# Fitting a nanobody to a basic, glycine-rich site on a DUF1905 protein

The site on this DUF1905 domain-containing protein poses a mixed chemical problem. Lysines and arginines lie among exposed glycines and a modest patch of hydrophobic side chains. A binder has to cover the nonpolar surface while making up for the water it strips from charged groups and bare backbone.

Target sequence: MENKEAEIKRNVFEFQAVIEAVPDKGGAYVRYPGDIRKELGKGRVKVEVTFDGEPYLGSIVNMGVKNEDGSVCYIIGIRKDIRSKIGKQPGDMVFVKVKEFIK

Starting nanobody: QVQLQESGGGLVQAGDSLRLSCTTSGSTVDFAIMGWFRQAPGEEREFGASIFSDGSTNYADSVKGRFTISRDNAKNTVYLQMNSLKAEDTAVYYCAALAYIGGDPGGDNIYWGQGTQVTVSS

The predicted pose of the binder on its target:
Amino acid sequence: MENKEAEIKRNVFEFQAVIEAVPDKGGAYVRYPGDIRKELGKGRVKVEVTFDGEPYLGSIVNMGVKNEDGSVCYIIGIRKDIRSKIGKQPGDMVFVKVKEFIK
Amino acid sequence: QVQLQESGGGLVQAGDSLRLSCTTSGSTVDFAIMGWFRQAPGEEREFGASIFSDGSTNYADSVKGRFTISRDNAKNTVYLQMNSLKAEDTAVYYCAALAYIGGDPGGDNIYWGQGTQVTVSS
Repeated sequence: MENKEAEIKRNVFEFQAVIEAVPDKGGAYVRYPGDIRKELGKGRVKVEVTFDGEPYLGSIVNMGVKNEDGSVCYIIGIRKDIRSKIGKQPGDMVFVKVKEFIK
Repeated sequence: QVQLQESGGGLVQAGDSLRLSCTTSGSTVDFAIMGWFRQAPGEEREFGASIFSDGSTNYADSVKGRFTISRDNAKNTVYLQMNSLKAEDTAVYYCAALAYIGGDPGGDNIYWGQGTQVTVSS
């Protein structure tokens, strides 16, 4: 780890996700494809995120959503004002870039 | 501004039941997911239960069958009915909510209460 190559722990994760809604008037979120318990030893982490390039300070959190195999599916909430700015709604695909927010 | 206010914590004996409440105040924000988390001394906050606006529920394995989450949208309140309490249920219980209505710019979409202590003695 003495090489000039940057430390990987501050890498930006990039993925595509479908914006999901909880019923008609519910909020919206995207599924996080990783496992922050294994990655960071935490069940919740603050993140700097962009949705289609729109910046947002959010959290990766367990809210009881499950993967197909029954394991914890962590989520990132996406506020209505962000959805409005990018012109997207539940059911649409969004580009997500995320990294841990460290003050 | 949105605030979540827990109540109903206290000291009980193993085998007792306890009902926690969490009421939102400060605005007419509809929450997509409401839930309860807990934190025992020296541990990190862990998921307990959640309820979607359509009434569907999720539970951590450690509480499934003993705890029941419900919500009363007319009262902006979520409840956690805790039955057959055990010493390992001793924790600070936090209400959490994922909002879908745009609020403060640049803020997180998740709101947290201040917590209510539940202590189960043997």

All the structures and binding effects described here come from computation, not from measurement. Residues are numbered sequentially along each chain, without an antibody numbering scheme.

In the starting model, the nanobody's CDR1 loop lies against target Val22 and Lys25 to Gly27. CDR2 and the framework cover target Val61 to Gly64, while CDR3 reaches target Tyr56, Ser59 and Arg79. Every substitution is in the nanobody, and each variant is built on and compared with the reference, the best design so far.

## 1. P105I

P105I comes out behind the starting design in the prediction. Pro105, in CDR3, only grazes target Arg79, and with isoleucine the nanobody has no reliable placement. So slight a contact explains little, but proline restricts the backbone and may help shape the loop.

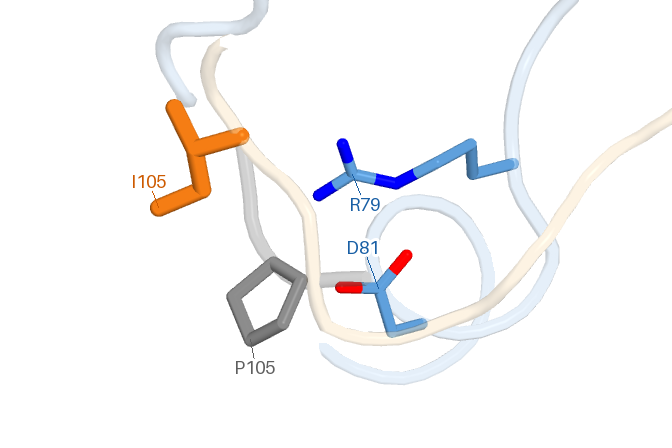
P105I near target Arg79 and Asp81, with the old side chain in gray, the new one in orange and target residues in blue. In every panel, a dashed line is a polar contact in that particular model; only those that persist from model to model count as bonds in the text.

## 2. G106V/N109Y

The prediction puts G106V/N109Y behind the reference. In CDR3, Gly106 brushes target Leu57 and Arg79. Asn109 rests against target Tyr56, Gly77 and Arg79, and its backbone hydrogen-bonds to Tyr56. The variant cannot be positioned with confidence, and either larger side chain could be crowding the loop.

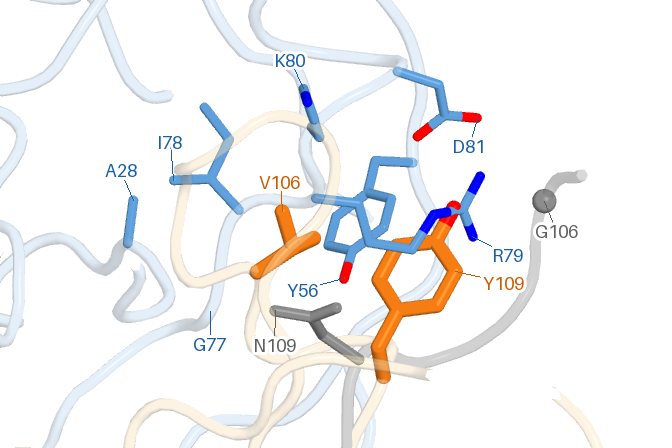
G106V/N109Y laid onto the reference pose, near target Tyr56, Gly77 and Arg79.

## 3. A32R/N109L

A32R/N109L also comes out behind in the prediction. Ala32, in CDR1, sits against target Val22, Gly26 and Gly27. Arginine brings a long cation into the neighborhood of target Lys25, while leucine removes the polar amide at 109. Both are plausible liabilities, but no dependable binding geometry emerges to distinguish them.

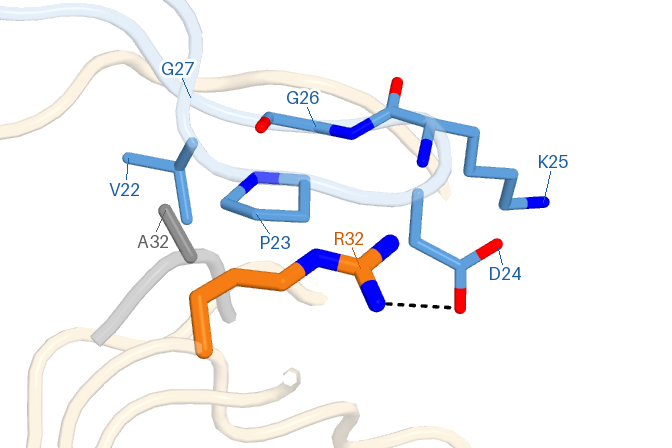
A32R beside target Val22 and Lys25 to Gly27.

## 4. D30E/S50L

With D30E/S50L, predicted binding falls behind. Asp30 in CDR1 forms a salt bridge with target Lys25, and Ser50 in CDR2 hydrogen-bonds to the backbone of target Met63. Glutamate keeps the charge, whereas a leucine side chain cannot form a hydrogen bond. The variant's placement is uncertain, and neither change is tested alone.

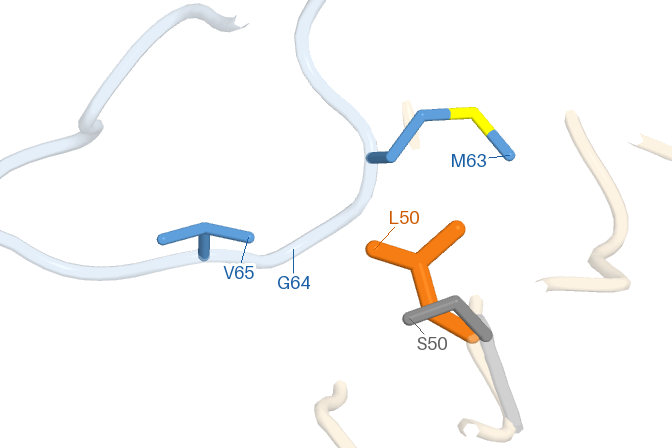
S50L laid onto the reference pose, beside target Met63, Gly64 and Val65.

## 5. P105W

P105W trails the reference in the prediction. Tryptophan offers far more surface than the proline that skims target Arg79, yet yields no trustworthy complex. With isoleucine also behind, the inference is that this CDR3 position benefits more from proline's geometry than from hydrophobic bulk.

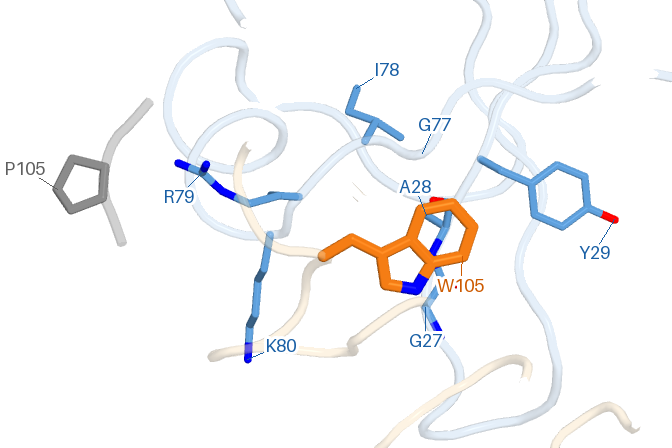
P105W laid onto the reference pose, near target Tyr29, Arg79 and Lys80.

## 6. S53A/D108L

The pair S53A/D108L lands behind in the prediction. Ser53 in CDR2 lightly touches target Val22 and Pro23, while Asp108 in CDR3 lies on target Gly58 and hydrogen-bonds to Ser59. Both substitutions remove polar groups, and the binding mode becomes unclear. Losing the aspartate's hydrogen bond is one possible cost.

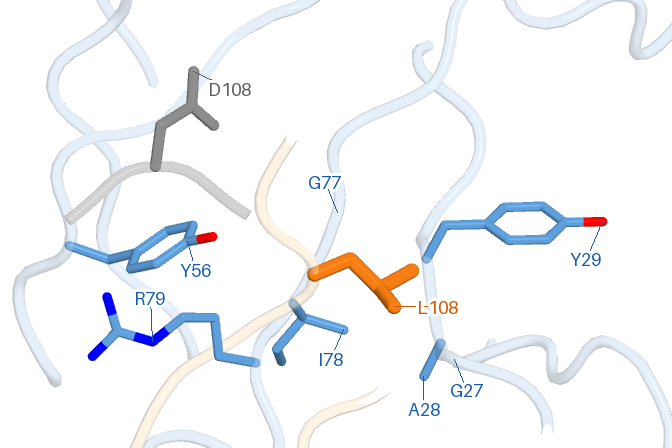
D108L laid onto the reference pose, near target Tyr56, Gly77 and Arg79.

## 7. N109Q

On its own, N109Q comes out behind in the prediction. Glutamine keeps the amide and adds one methylene, yet the model no longer settles on a pose. This suggests that reach matters where Asn109 nestles against target Tyr56, Gly77 and Arg79.

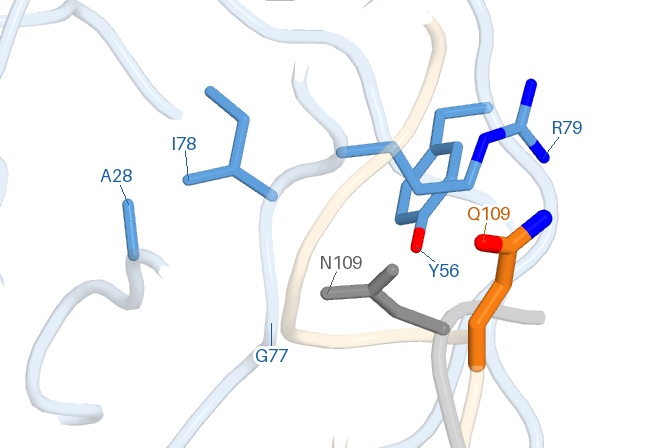
N109Q laid onto the reference pose, near target Tyr56, Gly77 and Arg79.

## 8. I33F/N109F

The reference stays ahead of I33F/N109F in the prediction. Ile33 in CDR1 contacts target Val22 and Met63, a hydrophobic setting that a rigid ring may nevertheless fit poorly. The variant has no convincing placement. Every larger residue tried at 109 has now fallen behind, though only glutamine was tested alone.

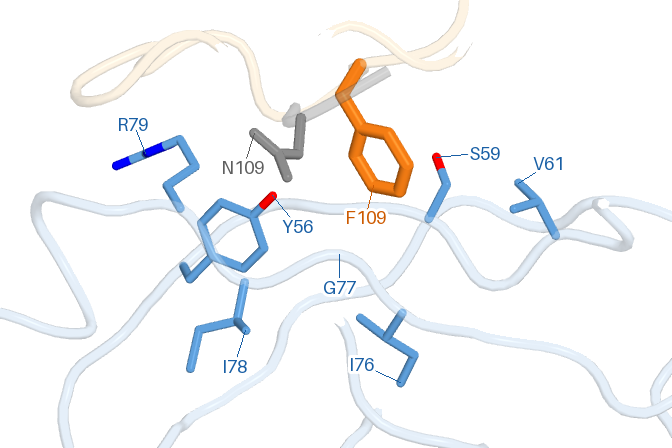
N109F near target Tyr56, Ser59, Gly77 and Arg79.

## 9. L98W/D108L

L98W/D108L finishes behind in the prediction. Leu98 in CDR3 leans on target Tyr29, where tryptophan would need much more room, and Leu108 again lacks the group that bonds to target Ser59. The complex is too uncertain to show which change matters.

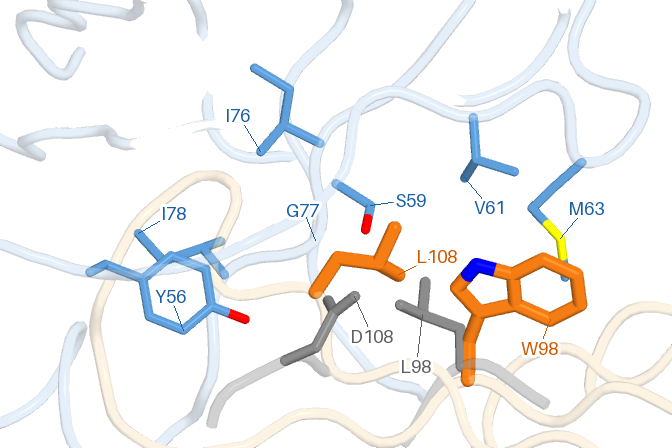
L98W/D108L laid onto the reference pose, near target Tyr56, Ser59, Val61 and Met63.

## 10. S53V/D54S

The prediction places S53V/D54S behind. In CDR2, Ser53 skirts target Val22 and Pro23, and Asp54 rests on Pro23. Valine adds a branch close to the backbone and serine removes a charge. No reliable pose results, and the light original contacts do not say why.

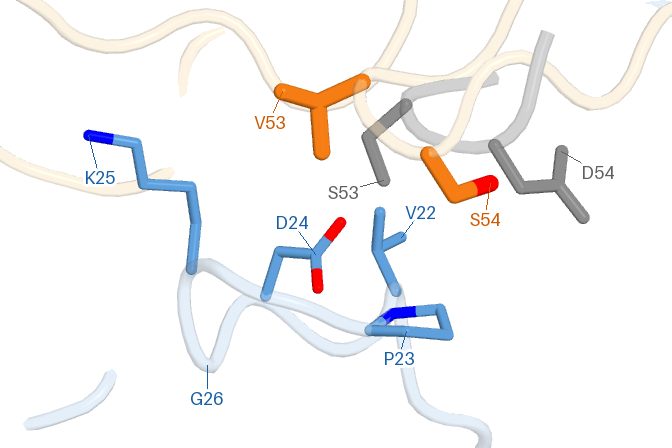
S53V/D54S beside target Val22 to Gly26.

## 11. S53G/D54G

S53G/D54G comes out ahead in the prediction and becomes the reference. Gly53 remains in loose contact, now with target Val22 through Lys25. Gly54 trades the aspartate's contact with target Pro23 for a hydrogen bond between the two backbones. Removing the side chains plausibly lets CDR2 bend or approach more closely, although the credit belongs to the pair.

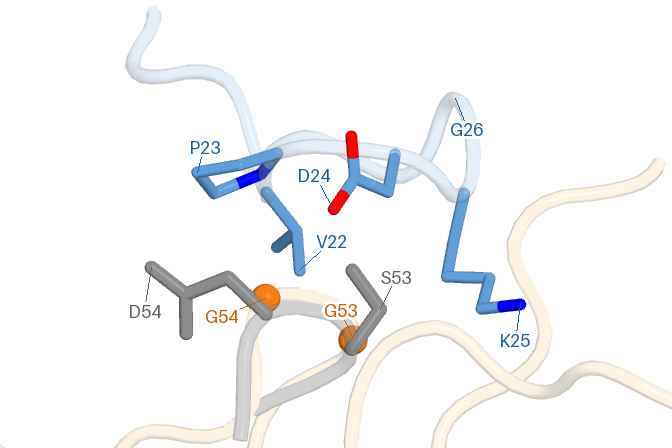
S53G/D54G beside target Val22 to Gly26.

## 12. N109D

N109D moves far ahead in the prediction and is carried forward. In the glycine-containing reference, Asn109 only brushes target Gly77, Ile78 and Arg79. Asp109 instead forms a salt bridge with target Lys46, lies against Gly58 and Ser59, and hydrogen-bonds to both the backbone and side chain of Ser59. Nanobody Asp108 gives up its own bond to that serine.

Aspartate is almost the same size as asparagine, so the gain probably comes from its charge and from the way a short carboxylate can engage the lysine and serine together.

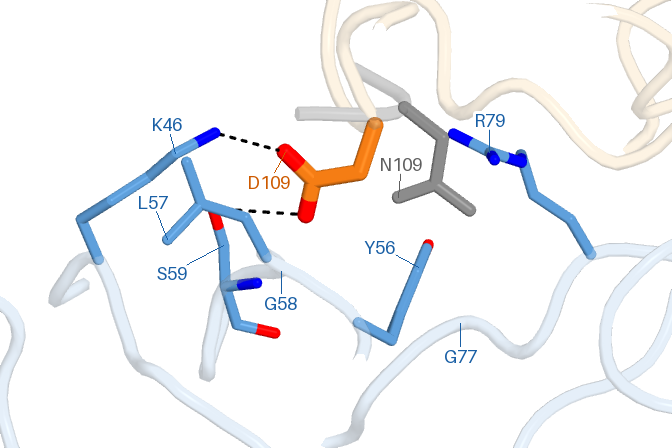
N109D with target Lys46, Gly58, Ser59 and Arg79.

## 13. D30E/G53L

D30E/G53L drops far behind the new reference in the prediction. Asp30 by now only grazes target Lys25, and Glu30 finds no steady partner. Leu53 does reach target Gly26, but the Gly54 bond to target Pro23 disappears, as does a bond from the nanobody's Gly107 backbone to target Arg79.

Nanobody Arg71 is no longer close to the like-charged target Lys25, which evidently does not compensate. Leucine may displace the CDR2 turn, though Glu30 could share the blame.

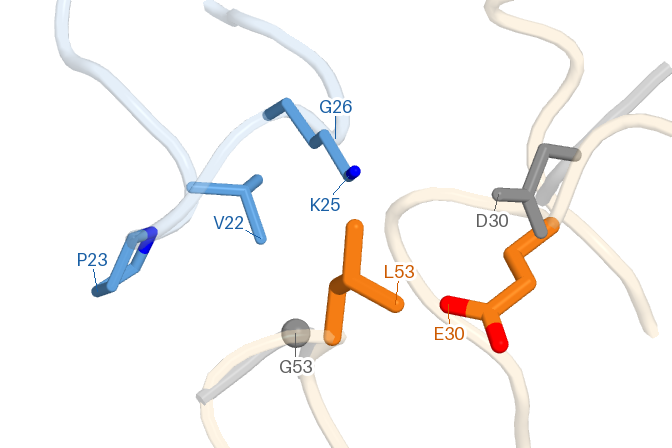
D30E/G53L near target Val22, Pro23, Lys25 and Gly26.

## 14. A32I/G54M

A32I/G54M comes out behind in the prediction. Ile32 extends the alanine's contact with target Val22 to Lys25 and Gly27, while Met54 meets target Asp24 but loses the backbone bond to Pro23. Elsewhere, nanobody Phe52 gains contact with target Ile75, Asp108 pairs with target Lys46, and Glu44 leaves target Lys42. The added contacts may be worth less than the close backbone fit of CDR2.

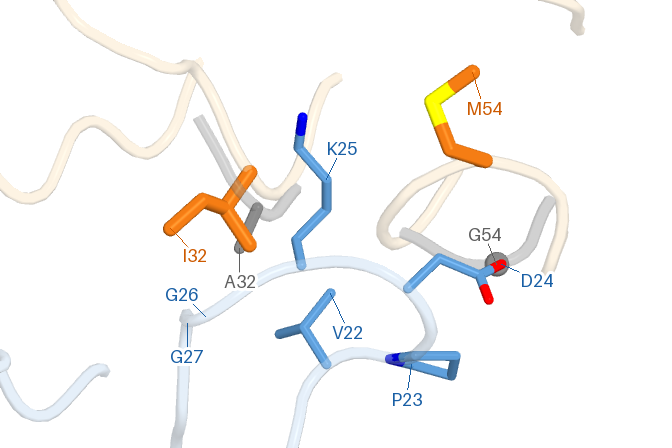
A32I/G54M beside target Val22 to Gly27.

## 15. D30L/A32D

D30L/A32D pulls ahead in the prediction, and both substitutions join the reference. Leu30 makes no lasting target contact, giving up only a faint touch on Lys25. Asp32 keeps the contact with target Val22, adds Lys25 and Gly27, and hydrogen-bonds to the Gly27 backbone. A short acid suits exposed backbone beside a lysine.

The wider interface shifts too. Nanobody Asp61 forms a salt bridge with target Lys66, Tyr100 meets target Tyr29, and Ile101 bonds backbone to backbone with target Lys80. In exchange, nanobody Glu44, Gly107 and Ile110 lose their links to target Gly43, Arg79 and Ser59, respectively.

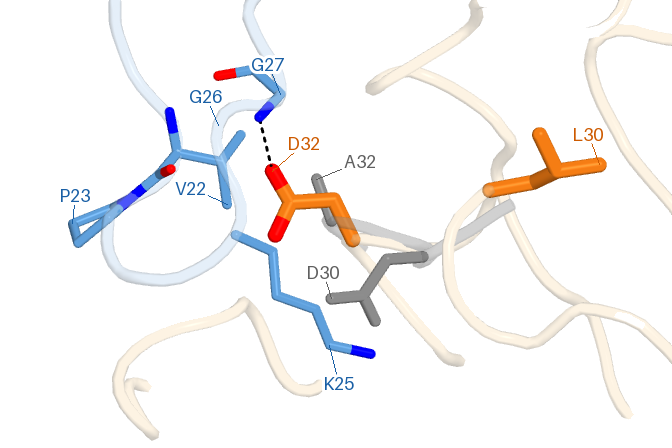
D30L/A32D near target Val22, Lys25 and Gly27.

## 16. D32N/Y100F

Predicted binding for D32N/Y100F falls behind. Neutral Asn32 retains only target Val22, losing the Gly27 hydrogen bond. Phe100 in CDR3 stays on target Gly77 and leaves Tyr29, while its backbone gains bonds to target Lys80 and Arg83. The nanobody's Phe52 contact with target Tyr29, Asp61 salt bridge and Ile101 backbone bond all go. Either the missing charge or the missing hydroxyl could drive this rearrangement.

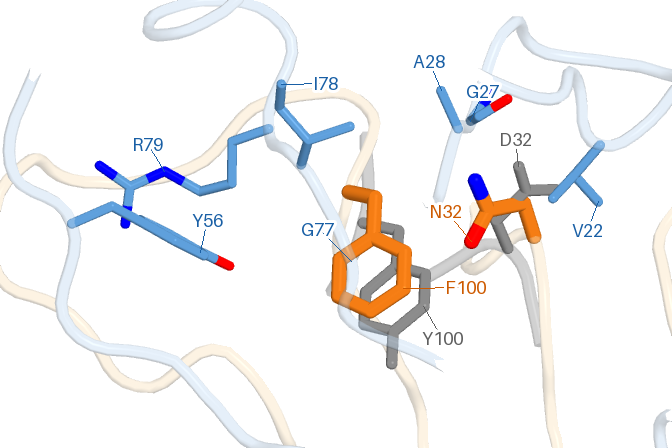
D32N/Y100F near target Val22, Gly27, Gly77 and Arg79.

## 17. D32Q/N58S

D32Q/N58S ends up far behind in the prediction. Gln32 touches target Val22 and Gly27 without the aspartate's hydrogen bond. Ser58 in CDR2 keeps the contact with target Gly64 and even adds a bond to its backbone. However, nanobody Ser50 and Phe52 lose their packing against target Met63, and Phe52 also leaves target Tyr29. Loosening this hydrophobic center may outweigh the new bond.

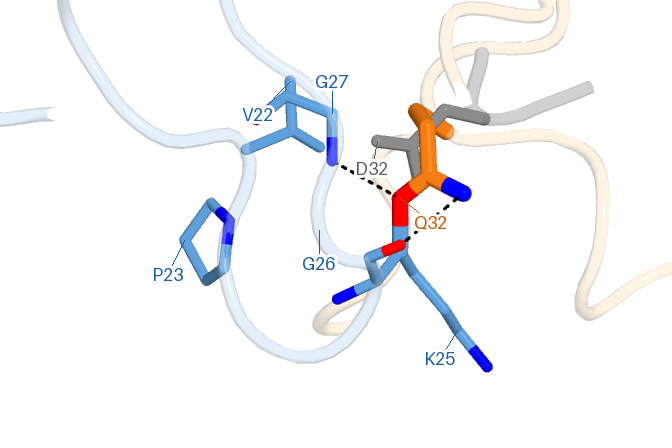
D32Q beside target Val22, Lys25 and Gly27.

## 18. D32A

The reversion D32A comes out behind in the prediction. Alanine still touches target Val22 and Lys25 but loses Gly27 and its hydrogen bond. In CDR3, Tyr100 parts from target Tyr29 and Gly77, and Ile101 loses its bond to target Lys80, although Ile110 regains target Ser59.

Because Leu30 is unchanged, this variant isolates a benefit of Asp32. Its anchorage on the target backbone may also help position CDR3.

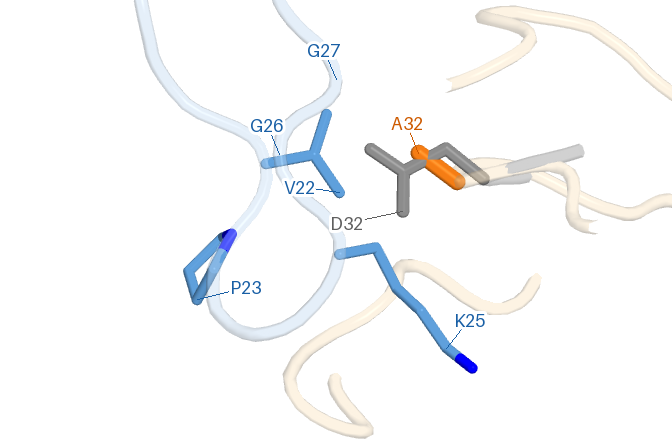
D32A beside target Val22, Lys25 and Gly27.

## 19. G53V/D109S

The prediction leaves G53V/D109S far behind. Valine adds bulk where Gly53 passes close to target Val22, Pro23 and Asp24. Serine cannot replace the Asp109 salt bridge to target Lys46, and may not reproduce its bonds to Ser59. No credible pose remains. Earlier variants make both changes suspect, but their shares cannot be separated.

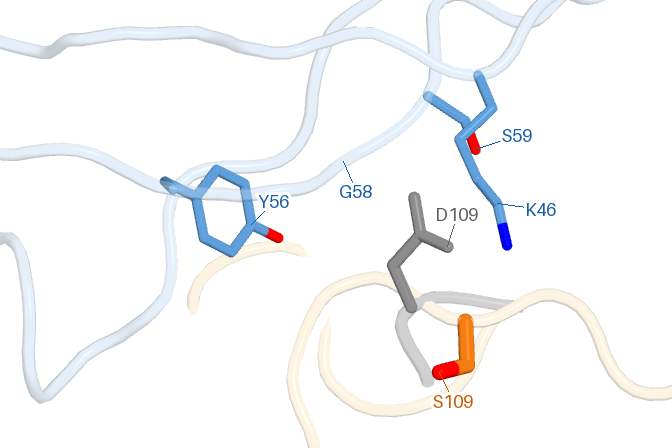
D109S near target Lys46, Tyr56, Gly58 and Ser59.

## What this target wants from a binder

The best design is variant 15, which carries D30L/A32D/S53G/D54G/N109D. It comes out far ahead of the start in the prediction, with a confidently modelled interface.

Final nanobody: QVQLQESGGGLVQAGDSLRLSCTTSGSTVLFDIMGWFRQAPGEEREFGASIFGGGSTNYADSVKGRFTISRDNAKNTVYLQMNSLKAEDTAVYYCAALAYIGGDPGGDDIYWGQGTQVTVSS

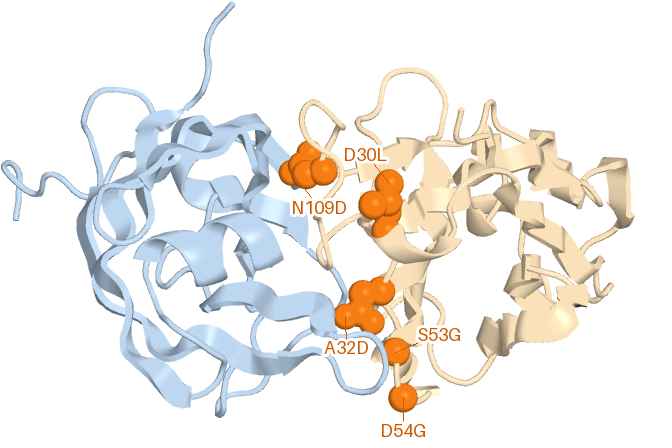
The final complex, with the target in pale blue, the nanobody in pale orange and the side chains that differ from the start as orange spheres.

The predictions favor short acids at two nanobody positions. Asp109 engages target Lys46 and Ser59, and Asp32 bonds to the backbone of target Gly27 beside Lys25. Each is supported by a single substitution, and variants with neutral amides there rank lower. In CDR2, the predictions favor the glycine pair at 53 and 54, next to target Pro23. Leu30 has no demonstrated benefit of its own.

Hydrophobic and aromatic side chains carry much of the remaining modelled interface. Nanobody Phe37, Phe47, Phe52 and Leu98 surround target Met63, while Ile33 covers target Val22, Ile110 covers Val61 and Tyr100 meets Tyr29. The nanobody's Ser50 hydroxyl, Ile101 backbone and Asp61 carboxylate add polar links to target Met63, Lys80 and Lys66, respectively.

The predictions argue against larger side chains at nanobody positions 53, 54 and 109, and against replacing Pro105 with a bulky hydrophobic residue. They favor keeping the existing hydrophobic center and surrounding it with small groups that match the target's lysines and exposed backbone.